Editing a minibinder against the mRNA interferase RelE/StbE

The starting design is an 84-residue minibinder that lays its first helix across the helices of its target, the mRNA interferase RelE/StbE from Actinomycetes, and pairs its fourth strand with a target strand. All structures and binding outcomes here are computed, not measured.

Target sequence: MKYSFRFTSAAQRQLRSIERATAMRILAALTELGDDPYREDADVKKLSGPSGLYRLRVGNYRVAYQVLDGELLILVVRVGNRREVHRRISSAGAAGPPVR

Starting design: NREAVETVKSFASVLKEYYSSKPGFELVSEEFREGENEVSARLRFEVRDENGEIVEDVVLRIYIYEGDEPLGIVIRPASEVLNQ

Structure prediction before any mutation:
Amino acid sequence: MKYSFRFTSAAQRQLRSIERATAMRILAALTELGDDPYREDADVKKLSGPSGLYRLRVGNYRVAYQVLDGELLILVVRVGNRREVHRRISSAGAAGPPVR
Amino acid sequence: NREAVETVKSFASVLKEYYSSKPGFELVSEEFREGENEVSARLRFEVRDENGEIVEDVVLRIYIYEGDEPLGIVIRPASEVLNQ
């Protein structure tokens, strides 16, 4: 696995609140991105707007993440169901966790 | 920190089950460390092909540093982690 992973505090809490079997499917799909985060065979889309985030779909859940190529790092920002992730990404422009 | 311990253990538990279920993966050691400013788990897997020959030997590390709230997950060859 070429890329390492980091999970924001929000993403950590969201994953811990999800059923174990579903959380395992999400983490499994994420580790597959670790070899090539730009692979076209993953259910991934780049989100429009200034966020620079990508979205991975796993069943009814969506994972929002950034790719930091200079650090070989995938930063997972949010995990939630389809409606919840879109709502949070839309409102997060002023207070997104990637800002130090 | 109790929250960091619970989080690292929770992620490690899920990843241990996932990787242990993969074809050819065998968990050979598990170690948890709690220091003043860090919490980590290390899971060592030997990966065998269909002939039983080891083709990979890796350590999965799950960690939180107190000054770095994001949880980290990294996989490294065991030779890079254990033989330093």

On the binder's helix, Phe11, Val14, Leu15 and Tyr18 cover a hydrophobic patch around target Phe7, Met24 and Leu27, while binder Glu6 and Glu17 form salt bridges with target Arg16 and Arg20. Below, residues belong to the binder unless marked as the target's. Each variant is built on, and compared with, the best design so far, called the baseline.

1. Problem: Does I73L weaken or strengthen binding to the target? Solution: It is predicted to strengthen it. On the fourth strand, Leu73 keeps isoleucine's backbone hydrogen bond to target Phe5 and its contact with target Phe7, and now also packs against that Phe5. Leucine's branching probably fits these rings better. I73L enters the baseline.

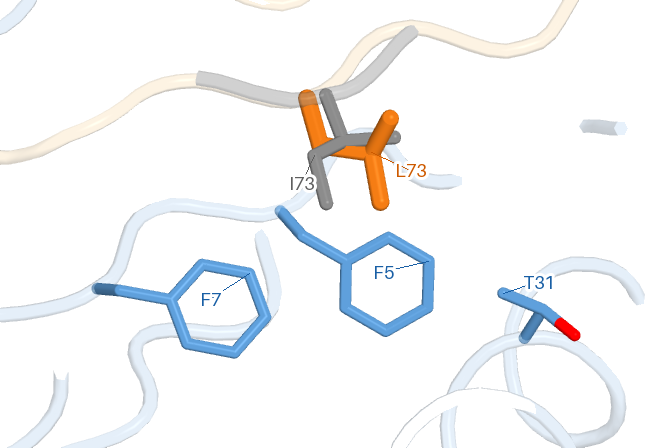
I73L beside target Phe5, Phe7 and Thr31, with the old side chain gray, the new one orange and target residues blue. In every panel, a dashed line is a polar contact in that particular model; the text goes by what most predictions agree on, which may be fewer bonds.

2. Problem: Does F11Y/I75Q leave the target bound more firmly than the baseline does? Solution: No, far less firmly, by prediction. Phe11 nestles among target Phe7, Gln12, Leu15 and Leu27, and Ile75 touches target Met1 and Thr31. The variant has no reliable pose. Burying polar groups may be costly, but neither edit is tested alone.

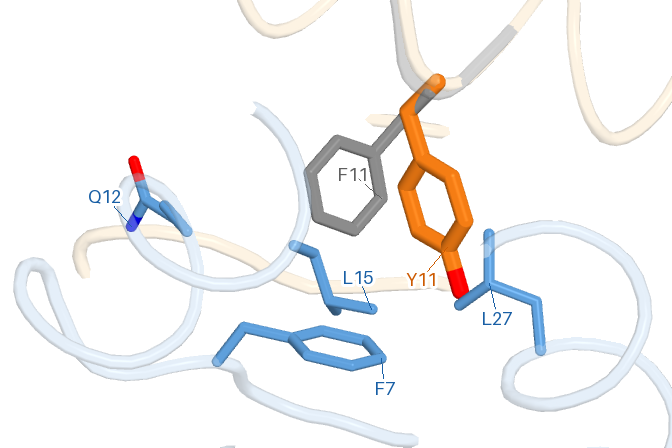
F11Y, overlaid on the baseline pose, with target Phe7, Gln12, Leu15 and Leu27.

3. Problem: How would T7E/E69L change the interaction with the target? Solution: It would be expected to weaken it greatly. Helical Thr7 rests against target Gln12 and Arg16, hydrogen-bonding to the latter, while loop residue Glu69 only grazes target Gln12. The variant cannot be placed confidently, so its contacts offer no explanation.

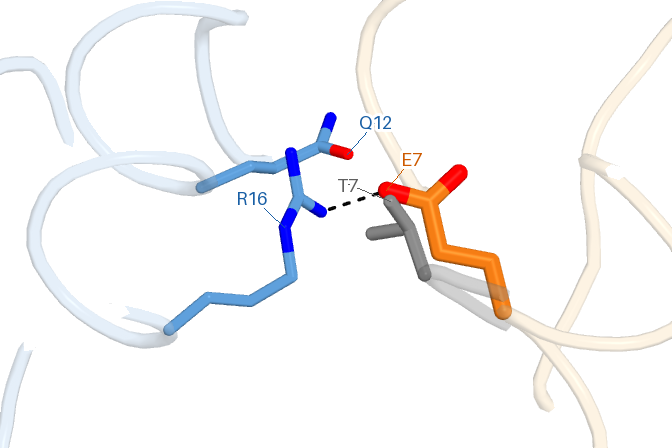
T7E with target Gln12 and Arg16.

4. Problem: Does T7E alone weaken or strengthen the association? Solution: It greatly weakens the predicted association. Again no dependable pose emerges, so this edit suffices for the loss. Although target Arg16 offers an opposite charge, glutamate may be too long or too charged for the spot threonine fills.

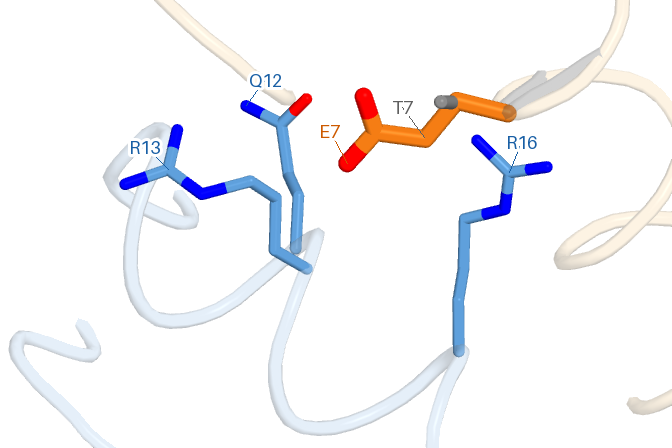
T7E, overlaid on the baseline pose, with target Gln12, Arg13 and Arg16.

5. Problem: In which direction does L15W push binding? Solution: Sharply downward, as modelled. Trp15 keeps this helix position's contact with target Leu27, reaches target Phe7 and hydrogen-bonds to target Thr31. However, Val14, Tyr18 and Leu73 lose their packing against target Arg20, Met24 and Phe7, respectively. The bulky ring seems to crowd out its neighbors.

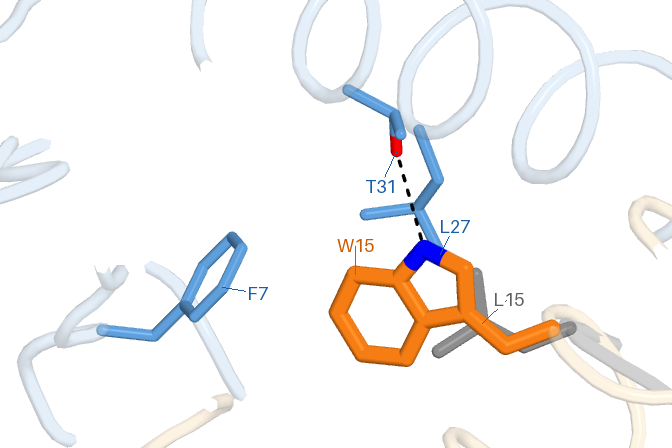
L15W with target Phe7, Leu27 and Thr31.

6. Problem: Should I prioritize Y19F/I75V when choosing which binders to make? Solution: No, predicted binding falls. On the helix, Phe19 settles against target Thr31, which tyrosine only brushes in the baseline. On the strand, the shorter Val75 keeps target Met1 but loses that threonine, and Tyr63 loses its hydrogen bond to target Arg6. Either edit could be responsible.

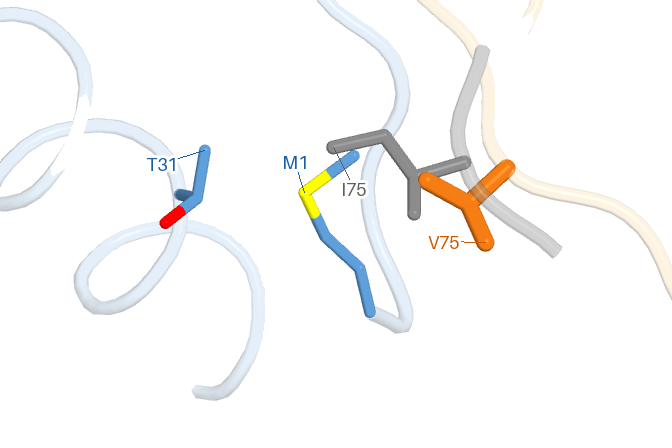
I75V with target Met1 and Thr31.

7. Problem: Does Y18K/Y19M weaken or strengthen binding? Solution: It weakens computed binding severely. Tyr18 lies over target Met24 and Ala28, whereas Tyr19 makes only glancing contact. A charged lysine probably suits that nonpolar surface poorly, though the edits come together and yield no trustworthy pose.

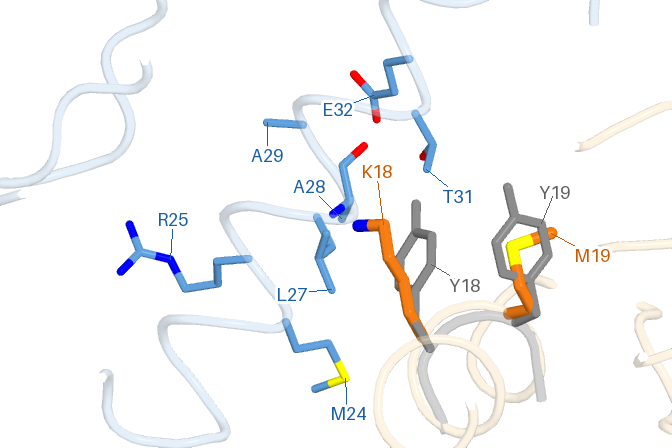
Y18K/Y19M, overlaid on the baseline pose, with target residues including Met24, Ala28 and Thr31.

8. Problem: I'm curious whether Y19L/S40E holds the target more firmly than the baseline. Solution: No, less firmly in the prediction. Leu19 gives up tyrosine's light touch on target Met1 and Thr31, and position 40, on the second strand, has no lasting target contact before or after. These small changes do not explain the decline.

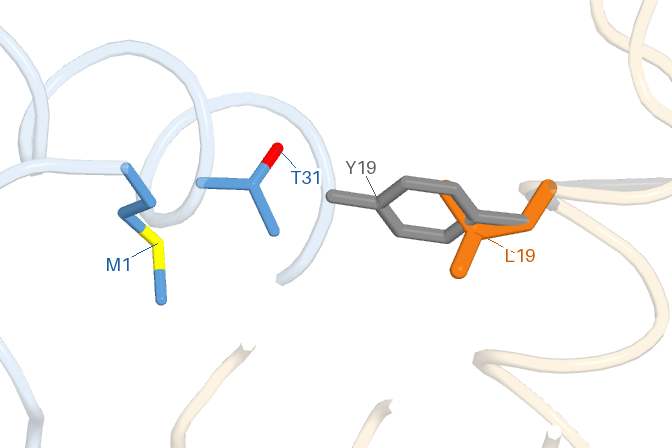
Y19L with target Met1 and Thr31.

9. Problem: How would S10F/V14L change the interaction? Solution: It is predicted to strengthen it. Ser10 touches target Arg16, and Phe10 also reaches target Leu15. Leu14 retains valine's contacts with target Arg20, Met24 and Leu27 and adds target Ala23. The larger hydrophobic side chains likely fill space between the helices, though their separate contributions are unknown. Both join the baseline.

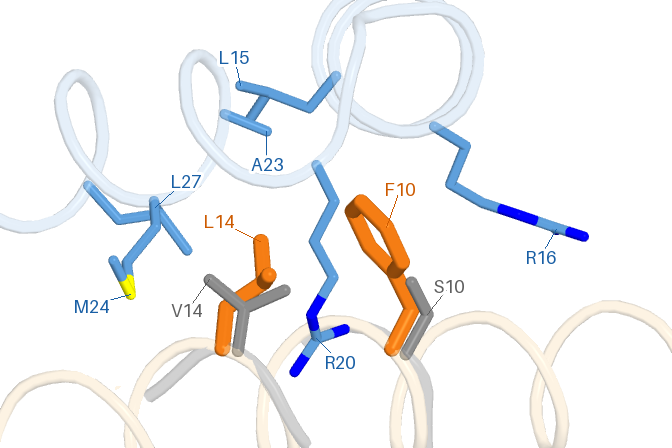
S10F/V14L with target Leu15, Arg16, Arg20, Ala23, Met24 and Leu27.

10. Problem: Does the F10Y/L14R variant weaken or strengthen the association? Solution: It greatly weakens the modelled association. Tyr10 trades packing against target Leu15 for a hydrogen bond to its backbone. Arg14 loses target Ala23 and Met24 and brings positive charge near target Arg20, which loses its hydrogen bonds with binder Ser13. Repulsion and poorer packing plausibly both contribute.

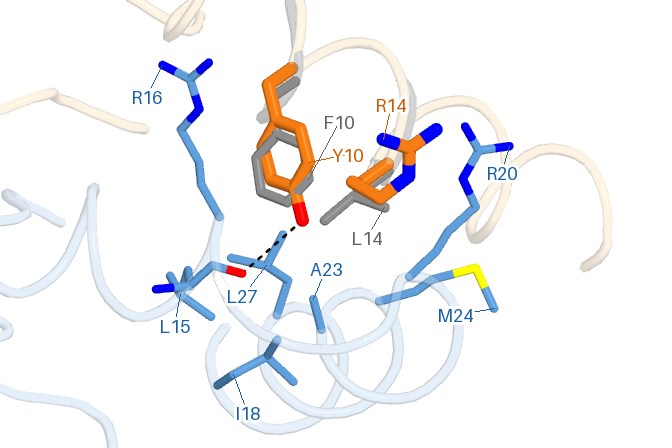
F10Y/L14R with target residues including Leu15, Arg16, Arg20 and Leu27.

11. Problem: In which direction does L73D push binding? Solution: Steeply downward, by computation. Asp73 loses leucine's packing against target Phe5 and Phe7, along with the backbone hydrogen bond to the former, and the binder shifts. A carboxylate is probably a poor partner for this aromatic surface.

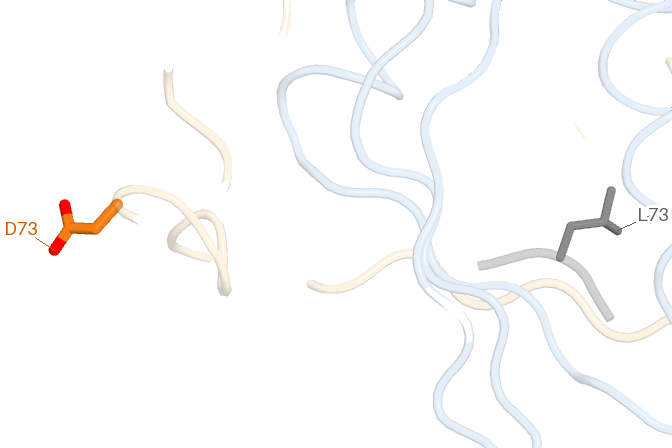
L73D, with the baseline binder overlaid on the new pose.

12. Problem: Should I prioritize L73F/R76L? Solution: There is no particular reason to, since predicted binding is about the same. Phe73 keeps its backbone bond and packing with target Phe5 while exchanging target Phe7 for target Met1, apparently an even trade. Farther along the strand, neither Arg76 nor Leu76 steadily engages the target. The baseline stands.

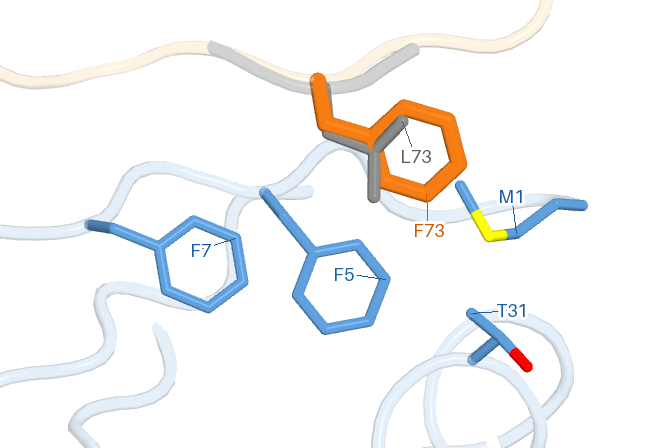
L73F with target Met1, Phe5, Phe7 and Thr31.

13. Problem: Does E17D/Y18M weaken or strengthen binding? Solution: Neither; it is predicted to stay roughly steady. Asp17 preserves the salt bridge to target Arg20 and the contact with target Met24. Met18 covers target Leu27 and Ala28 instead of target Met24 and Ala28. An acid beside a hydrophobic side chain seems sufficient on this helical turn. Neither edit is kept.

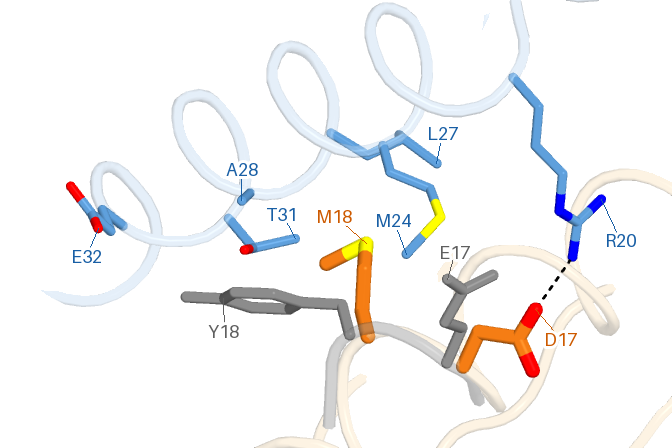
E17D/Y18M with target residues including Arg20, Met24, Leu27 and Ala28.

14. Problem: Does I54L/L71P leave the target more firmly bound than the baseline does? Solution: Yes, more firmly, as modelled. Loop position 54 has no steady target contact either way. In another loop, Leu71 packs against target Phe7 and Gln12 and shares a backbone hydrogen bond with the former; Pro71, which lacks a backbone NH, merely skims target Ser9. The pose shifts, so Leu73 now pairs with target Phe7 and Ile75 with target Phe5. Target Arg100 gains a salt bridge with binder Glu38, plus packing and a hydrogen bond from binder Tyr63. Proline plausibly drives this rearrangement, but is not tested alone. Both edits enter the baseline.

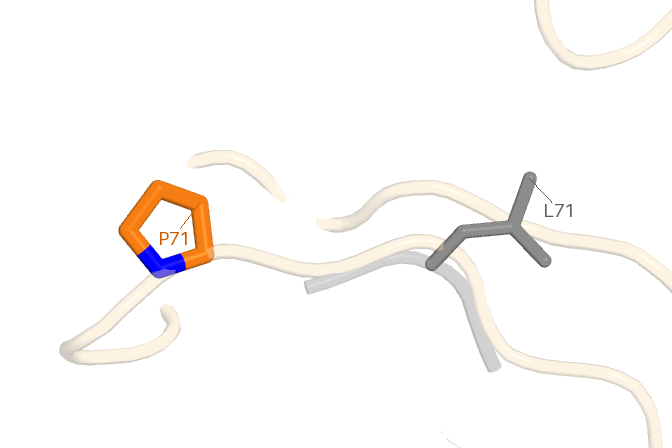
L71P, with the previous binder overlaid on the new pose.

15. Problem: How would T7I/E69D change the interaction? Solution: The prediction is that it likely wouldn't. Ile7 loses threonine's hydrogen bond but still packs against target Gln12 and Arg16, and either acid at position 69 just grazes target Pro97. Set beside T7E, this suggests that compact, uncharged packing matters more at position 7 than the hydrogen bond. The baseline is unchanged.

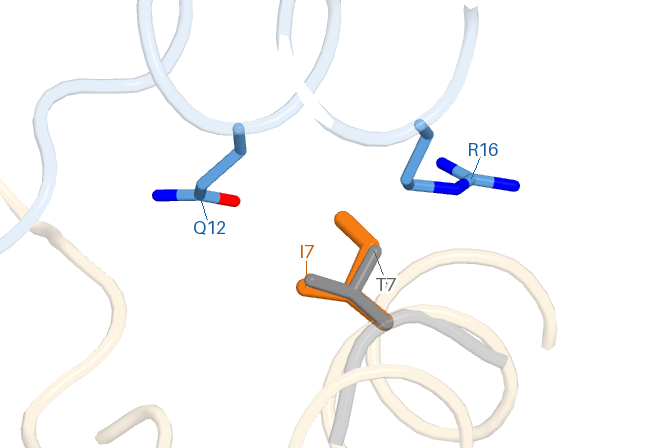
T7I with target Gln12 and Arg16.

16. Problem: Does the E38R/P70V variant weaken or strengthen the association? Solution: It weakens the computed association. On the second strand, Arg38 forfeits the salt bridge to target Arg100, while Val70 loses proline's faint loop contacts with target Arg6, Gly96 and Pro97. Charge reversal is a likely cause, though the loop edit may contribute. Neither is kept.

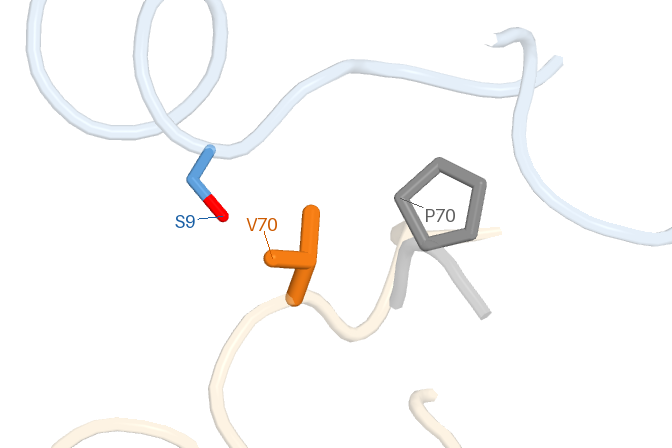
P70V near target Ser9, with the baseline binder overlaid on the new pose.

The best design is variant 14, carrying S10F/V14L/I54L/L71P/I73L. It is predicted to bind far better than the starting design, with a confidently modelled interface.

Final design: NREAVETVKFFASLLKEYYSSKPGFELVSEEFREGENEVSARLRFEVRDENGELVEDVVLRIYIYEGDEPPGLVIRPASEVLNQ

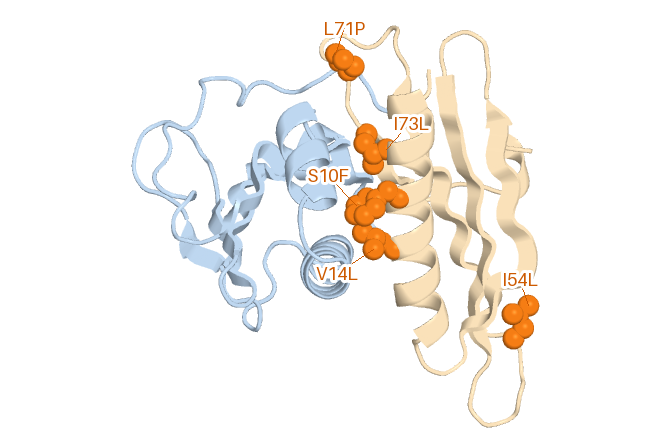
The whole final complex, with the target pale blue, the binder pale orange and side chains that differ from the start as orange spheres.

Against this target, the predictions favor a helix with a closely fitted hydrophobic face: Phe10, Phe11, Leu14 and Leu15, flanked by threonine or isoleucine at position 7 and tyrosine or methionine at 18. Acids at positions 6 and 17 meet target Arg16 and Arg20. The predictions also favor hydrophobic strand residues at 73 and 75, paired with target Phe7 and Phe5, and the pose seen with I54L/L71P, in which binder Glu38, Tyr63 and Arg76 engage target Arg100.

They disfavor glutamate at binder position 7, aspartate at 73 and tryptophan at 15. Paired edits also suggest, less conclusively, keeping Tyr19 and avoiding positive charge at 14, 18 and 38 or added polarity at 10, 11 and 75.